The starting design was a 72-residue helical minibinder that laid its third helix across a bacterial EthD domain-containing protein.

Target sequence: MIKLSVLYPNGDGITFDHDYYVQTHMPLVQDRLGDALKGVGVDRGVGGVGPGEPPAFVAAGHLMFDSVEDFQTSFGPHAAEIQGDVPNFTNATPTVVVNEVLV

Starting binder: MEELLRRFDEIFDSAGNRREFLRLAFRAMDEALGELERELERSEDKKAVMLRIIIMIIEGMTAIALRAKKLN

Predicted starting complex, target first:
Amino acid sequence: MIKLSVLYPNGDGITFDHDYYVQTHMPLVQDRLGDALKGVGVDRGVGGVGPGEPPAFVAAGHLMFDSVEDFQTSFGPHAAEIQGDVPNFTNATPTVVVNEVLV
Amino acid sequence: MEELLRRFDEIFDSAGNRREFLRLAFRAMDEALGELERELERSEDKKAVMLRIIIMIIEGMTAIALRAKKLN
Repeated sequence: MIKLSVLYPNGDGITFDHDYYVQTHMPLVQDRLGDALKGVGVDRGVGGVGPGEPPAFVAAGHLMFDSVEDFQTSFGPHAAEIQGDVPNFTNATPTVVVNEVLV
Repeated sequence: MEELLRRFDEIFDSAGNRREFLRLAFRAMDEALGELERELERSEDKKAVMLRIIIMIIEGMTAIALRAKKLN
């Protein structure tokens, strides 16, 4: 099983609409990917190490698949629509990590 | 990916409008993906190259979308 993590960095001038992400974007993703998508996680960044410290990432999305091939097959036909929606909720350039799920 | 993002910035600086930017940026991305697909065919570690293709699609298409929003 693999997990695709999409991490949205925090920084000066960064904006992120968490409500749109949770209520519109992620449902779009789930609808388009269908049964290939085995699990979903969505995070709001809340802080750093010290009191009042801002988080390194304002948000993160996690998408689980049985394999890289299943991800590519389900996502490929919808890539433009899904990624084209990103400017509707953020101006951040995400960092993508592909993980093997160990537990 | 750094080279592709640099190419998008060059296209952004020279494009007269959103349509021209999208056309040139998608061409550049298609060329980069084509190179990775050829690498996939010859690679002994096909999973590693597939991961690079996936990351390029997601980050690249997002980078295109974010820049296109800034143009008319």

Every structure and binding outcome described here came from a model, and none was measured.

At one end of that helix, binder residues M50, L51, I54, I55 and I58 covered a largely hydrophobic patch around the target's L4, V68, F71, F75, V96 and V98. Further along, binder E59 hydrogen-bonded to the backbone of target V96, and binder M61 and T62 met target Q83. At the far end, the binder's A65, L66 and K69 surrounded target P87. Each step below swapped residues in the best design so far, called the parent.

## Step 1: I54Y, A65L and K69W

Binder I54 lay against target V68 and F71, while binder A65 and K69 touched target P87, the lysine also hydrogen-bonding to its backbone. With all three swapped, predicted binding was far weaker, and the start remained the parent. The model could not place the variant reliably. Added bulk may have crowded the interface, but no single swap can be blamed.

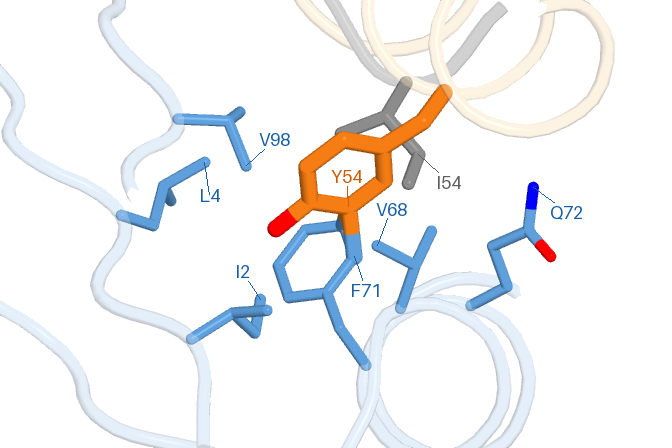
I54Y near target V68, F71 and Q72, with the old side chain in gray, the new one in orange and target residues in blue. These views use one predicted model apiece and draw its polar contacts as dashes; the text follows the consensus of the predictions, so the two can differ.

## Step 2: I58V

This swap trimmed one carbon from an isoleucine nestled among target L4, F71, F75 and V96. The variant performed about as well as the parent in silico and was not kept. Valine still reached F75 and V96 on the target, apparently enough to make the other losses tolerable.

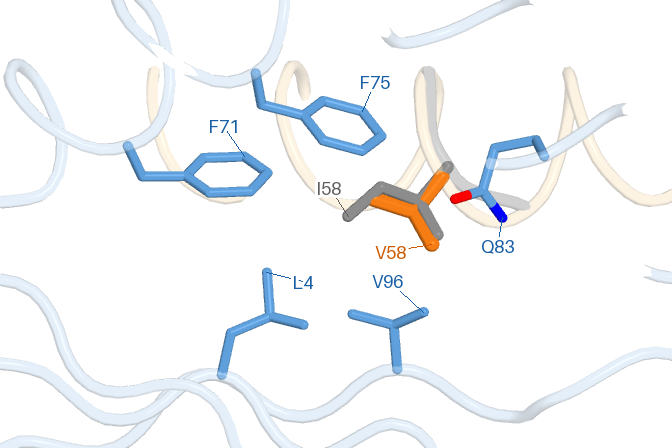
I58V among target L4, F71, F75 and V96.

## Step 3: E59T, A65I and L66E

Binder E59 held the backbone of target V96, binder A65 touched target P87, and binder L66 spanned target P87, N91 and T93. The triple swap was much less likely to bind, by the model, and was dropped. No dependable pose emerged. Plausible costs include a charge replacing leucine's nonpolar surface and a branched side chain in alanine's small space.

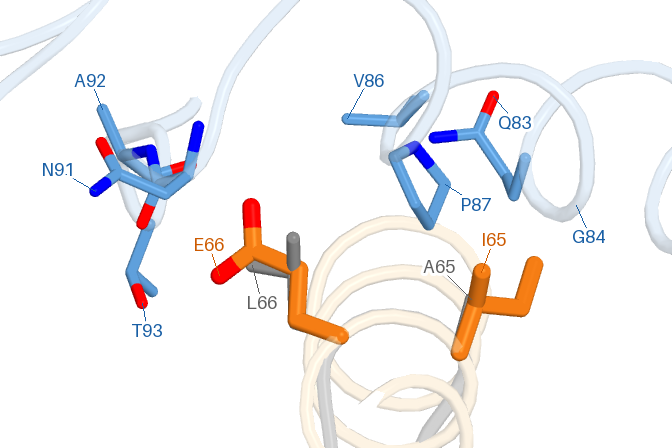
L66E and A65I laid onto the parent's pose, near target G84, P87, N91 and T93.

## Step 4: M61Y

The binder's M61 rested on target A79, A80 and Q83. Tyrosine made predicted binding far stronger, and this variant became the parent. The ring touched the same residues, so its broad, rigid face probably covered the two small alanines better than flexible methionine had. Contacts also shifted elsewhere: binder F26, I54 and I57 picked up target A80, L4 and F71, respectively, while binder L51 lost target V68 and binder I58 lost target L4.

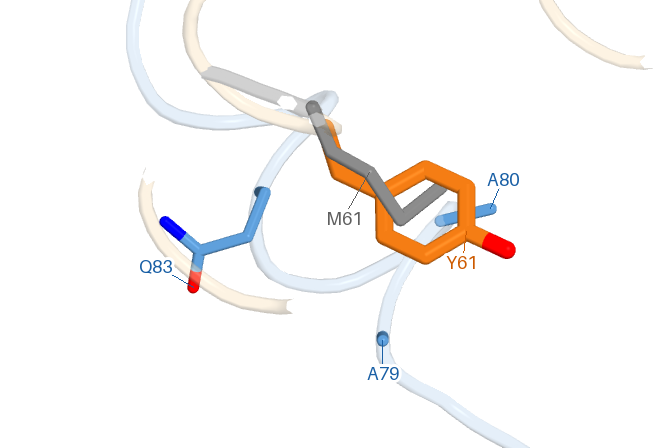
M61Y beside target A79, A80 and Q83.

## Step 5: E37S, I54W and L66W

E37, on the binder's second helix, only grazed target Q72. Binder I54 sat against target L4, V68 and F71, and binder L66 against target P87 and N91. Together the swaps were predicted to destabilize the complex severely, so the parent stayed. The new contacts were uncertain, though two tryptophans may have been more than the interface could accommodate.

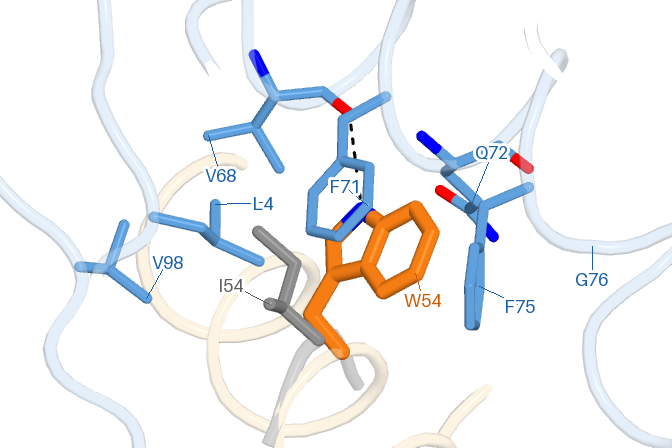
I54W near target L4, V68, F71 and F75.

## Step 6: M50R

Binder M50 touched target V68, E69 and Q72. Arginine left predicted binding essentially unchanged and was not carried forward here. It kept contact with target V68 and formed a salt bridge with target E69. Such a pair competes with water, which may explain why it brought no clear gain.

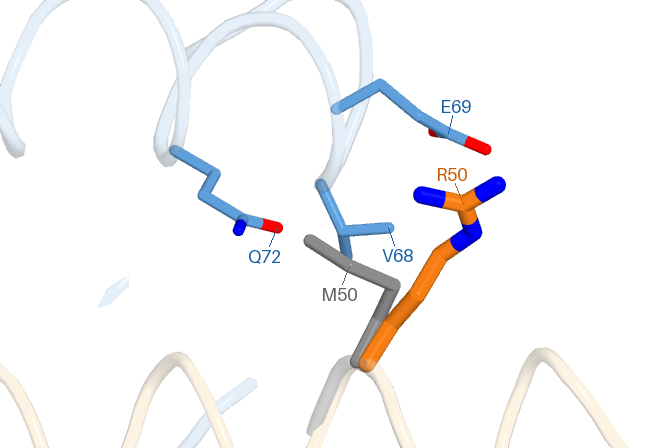
M50R beside target V68, E69 and Q72.

## Step 7: E59Y, A65R and L66K

In this parent, binder E59 merely skimmed target P94, T95 and V96. Binder A65 lay on target G84 and P87, and binder L66 on target P87 and N91. The variant was a far poorer predicted binder and was set aside. Its placement was unreliable, but long, charged side chains seem ill suited to the close fit around the target's proline.

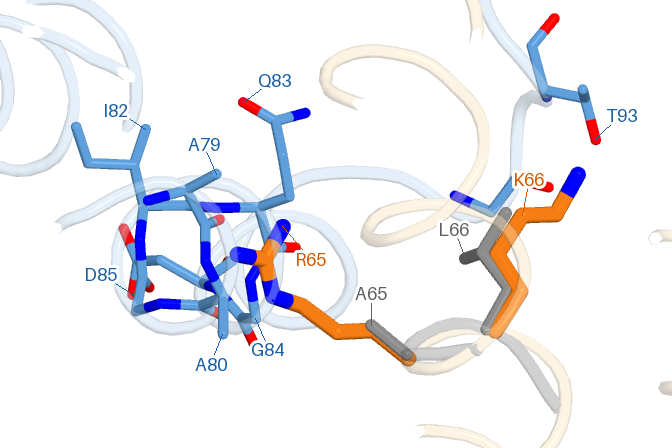
A65R and L66K laid onto the parent's pose, near target Q83, G84, N91 and T93.

## Step 8: K69Q

The binder's K69 leaned on target P87. With glutamine, the design was about as likely to bind, by the model, and the parent was retained. The proline contact survived, suggesting that the positive charge mattered little.

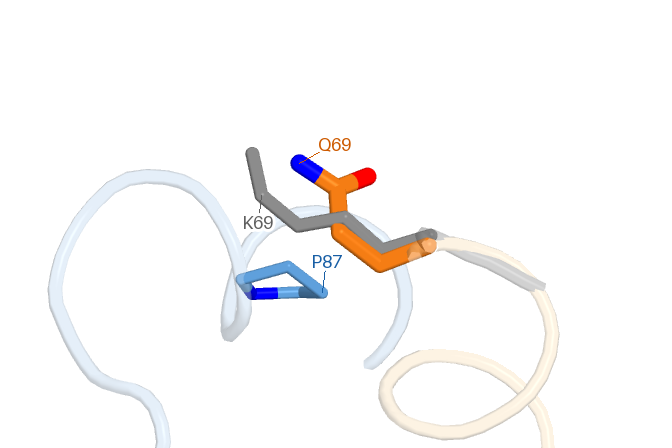
K69Q next to target P87.

## Step 9: L66H

Binder L66 bordered target P87 and N91. Histidine was predicted to leave the complex about as stable as before, and was not adopted. It preserved both contacts and added a hydrogen bond to the backbone of target A92. That bond may only have repaid the cost of drawing a polar ring out of water.

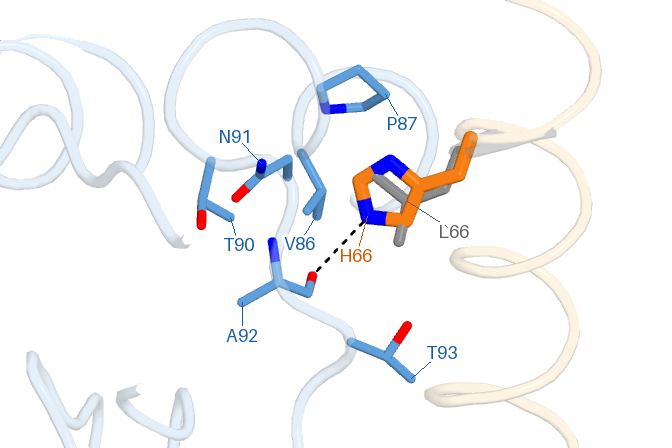
L66H near target P87, N91 and A92.

## Step 10: M50R, A65G and K69N

These swaps replaced binder M50, beside target V68, E69 and Q72, along with binder A65 and K69, which shared target P87. The combination badly underperformed the parent in silico and was discarded. Arginine again paired with target E69 and asparagine still touched the proline, but glycine hardly reached it and lost alanine's contact with target G84. Since M50R alone had been neutral, suspicion falls on the other two swaps, both of which introduced residues that favor helices less.

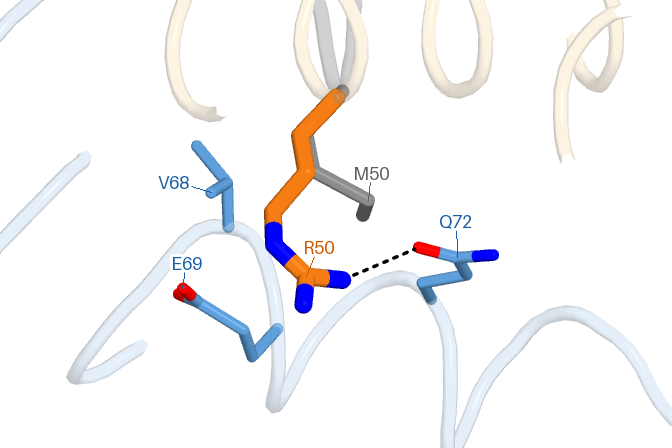
M50R, from the triple swap, with target V68, E69 and Q72.

## Step 11: F26Y

From the binder's second helix, F26 reached over to target A80. Predicted binding held roughly steady with tyrosine, and the parent stood. The ring made the same contact, and its extra hydroxyl seemed to add nothing.

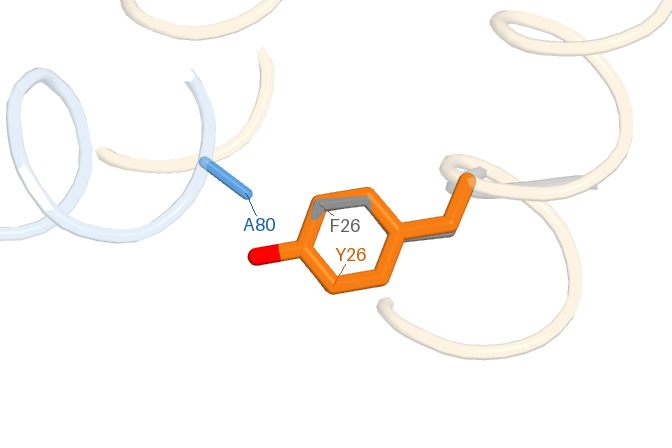
F26Y next to target A80.

## Step 12: L51Y, I54Y and Y61L

Binder L51 touched target V98, binder I54 met target L4, V68 and F71, and binder Y61 covered target A79, A80 and Q83. Predicted binding became much weaker, so none of the swaps was kept. The binder's new Y51 added target V68, and its Y54 hydrogen-bonded to target Q72 but lost target L4. Binder L61 and F26 both lacked contact with target A80. Removing the ring at 61 is a likely contributor, though its effect was not isolated.

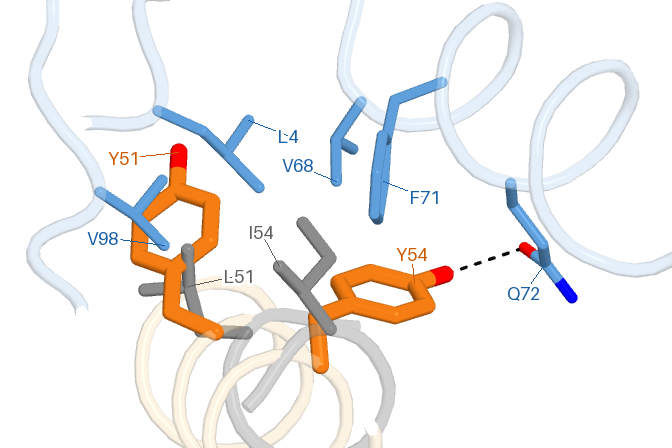
I54Y and L51Y near target V68, F71, Q72 and V98.

## Step 13: E59I

Binder E59 made only glancing contact with target P94, T95 and V96. Isoleucine gave a comparable predicted binder, leaving the parent in place. It settled against target P94 and V96, a sensible nonpolar match. Small rearrangements nearby, including binder I58 leaving target Q83, may have offset any benefit.

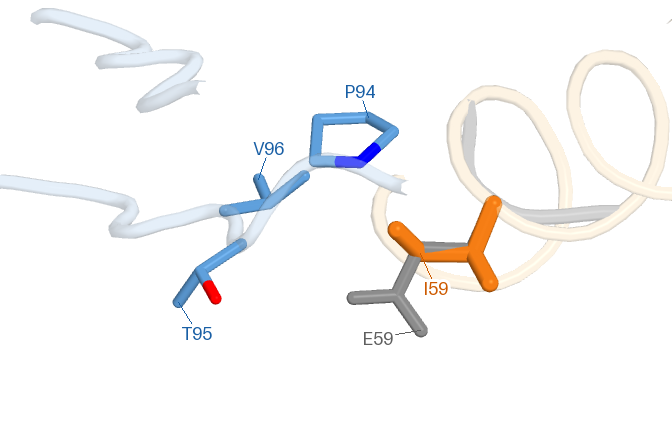
E59I alongside target P94, T95 and V96.

## Step 14: M50W, I54V and I58Q

Binder M50 adjoined target V68, E69 and Q72, while binder I54 and I58 between them covered the target's L4, V68, F71, F75, Q83 and V96. By the model, this variant was far less likely to bind, and it went no further. It had no trustworthy pose. Putting polar glutamine into the hydrophobic patch while shrinking its neighbor could account for the loss.

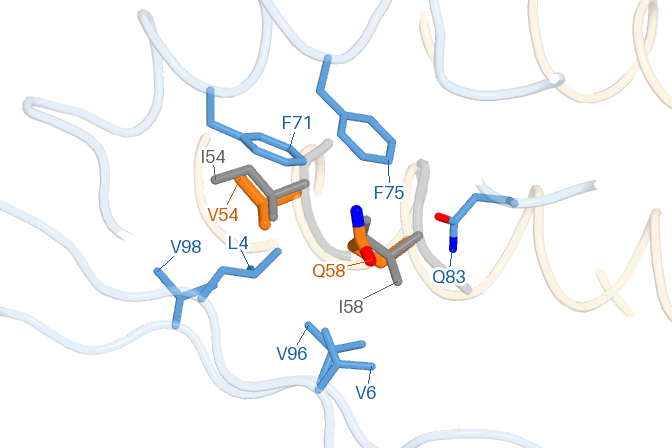
I58Q and I54V near target L4, F71, F75 and V96.

## Step 15: M50W

Here tryptophan alone replaced the methionine beside target V68, E69 and Q72. The variant roughly matched the parent in silico and was not retained. Tryptophan touched the same residues, so this position appears to have room to spare. That points to I54V, I58Q or both as the likelier trouble in step 14.

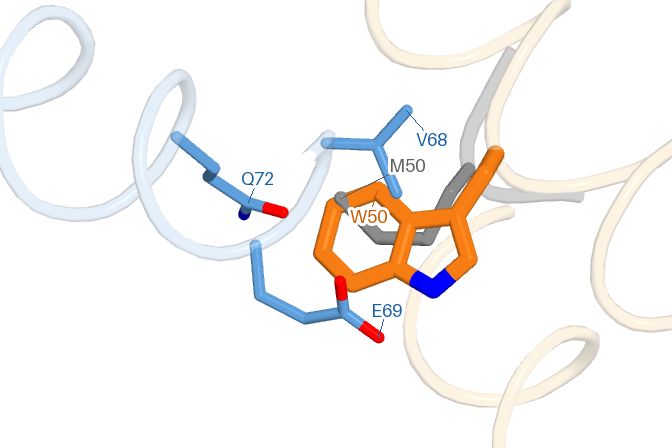
M50W beside target V68, E69 and Q72.

## Step 16: I57Q

Binder I57 rested against target F71 and F75. Glutamine was predicted to stabilize the complex, and the variant became the parent. The new side chain left those rings, hydrogen-bonded to target Q72 and touched target A79. Among other shifts, binder K47 and L51 gained target V68, while binder F26 lost target A80. Position 57 may lie near enough to the patch's rim for a polar group to be useful.

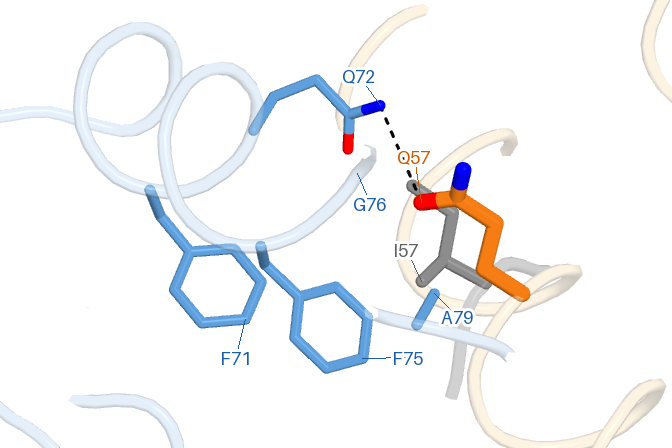
I57Q among target F71, Q72, F75 and A79.

## Step 17: K47D, M50R and E59I

In the new parent, binder K47 touched target V68, binder M50 touched target E69, and binder E59 just brushed target P94. Predicted binding was stronger with the three swaps, and all were kept. Aspartate stayed against target V68, and isoleucine met target V96. Arginine formed a salt bridge with target E69 and a hydrogen bond with target Q72, which no longer bonded to binder Q57. M50R and E59I had each been neutral in the previous parent, so the gain could reflect K47D, the combination or the presence of binder Q57.

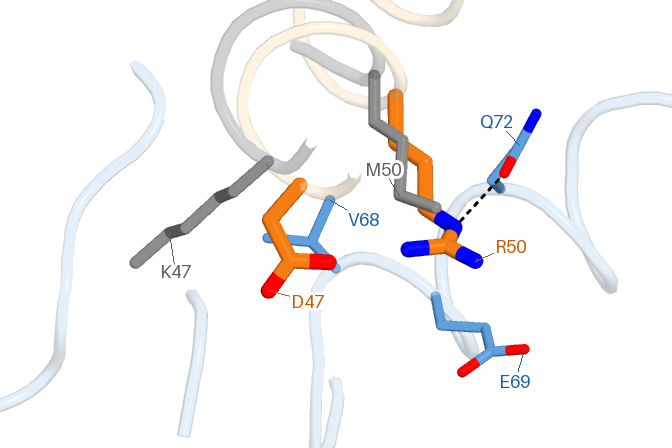
M50R and K47D near target V68, E69 and Q72.

## What the target wants

The best design overall came from step 17. It carried K47D, M50R, I57Q, E59I and M61Y, and was a far better predicted binder than the start, with a confidently modelled interface.

Final binder: MEELLRRFDEIFDSAGNRREFLRLAFRAMDEALGELERELERSEDKDAVRLRIIIMQIIGYTAIALRAKKLN

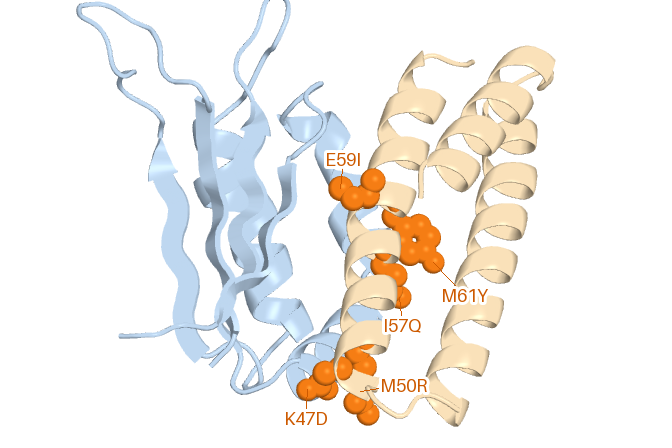
The whole final complex, with the target in pale blue, the binder in pale orange and side chains that differ from the start as orange spheres.

The predictions favor a helix with medium-sized hydrophobic side chains at binder positions 51, 54 and 58, covering the patch around target F71, F75, V96 and V98. The clearest preference is for tyrosine at 61, over target A79, A80 and Q83. Beside it, binder T62 hydrogen-bonded to target Q83, although it was never varied. Around target P87, the model favors keeping the binder's alanine at 65, and accepts leucine or histidine at 66 and lysine or glutamine at 69.

At the binder's edges, the predictions favor glutamine at 57 and, as a group, aspartate at 47, arginine at 50 and isoleucine at 59. An added salt bridge or hydrogen bond did not by itself guarantee stronger predicted binding.

They argue against large rings at binder position 54, a polar residue at 58, and either bulk or glycine at 65. Those warnings are tentative, because each comes from variants that carried several swaps at once.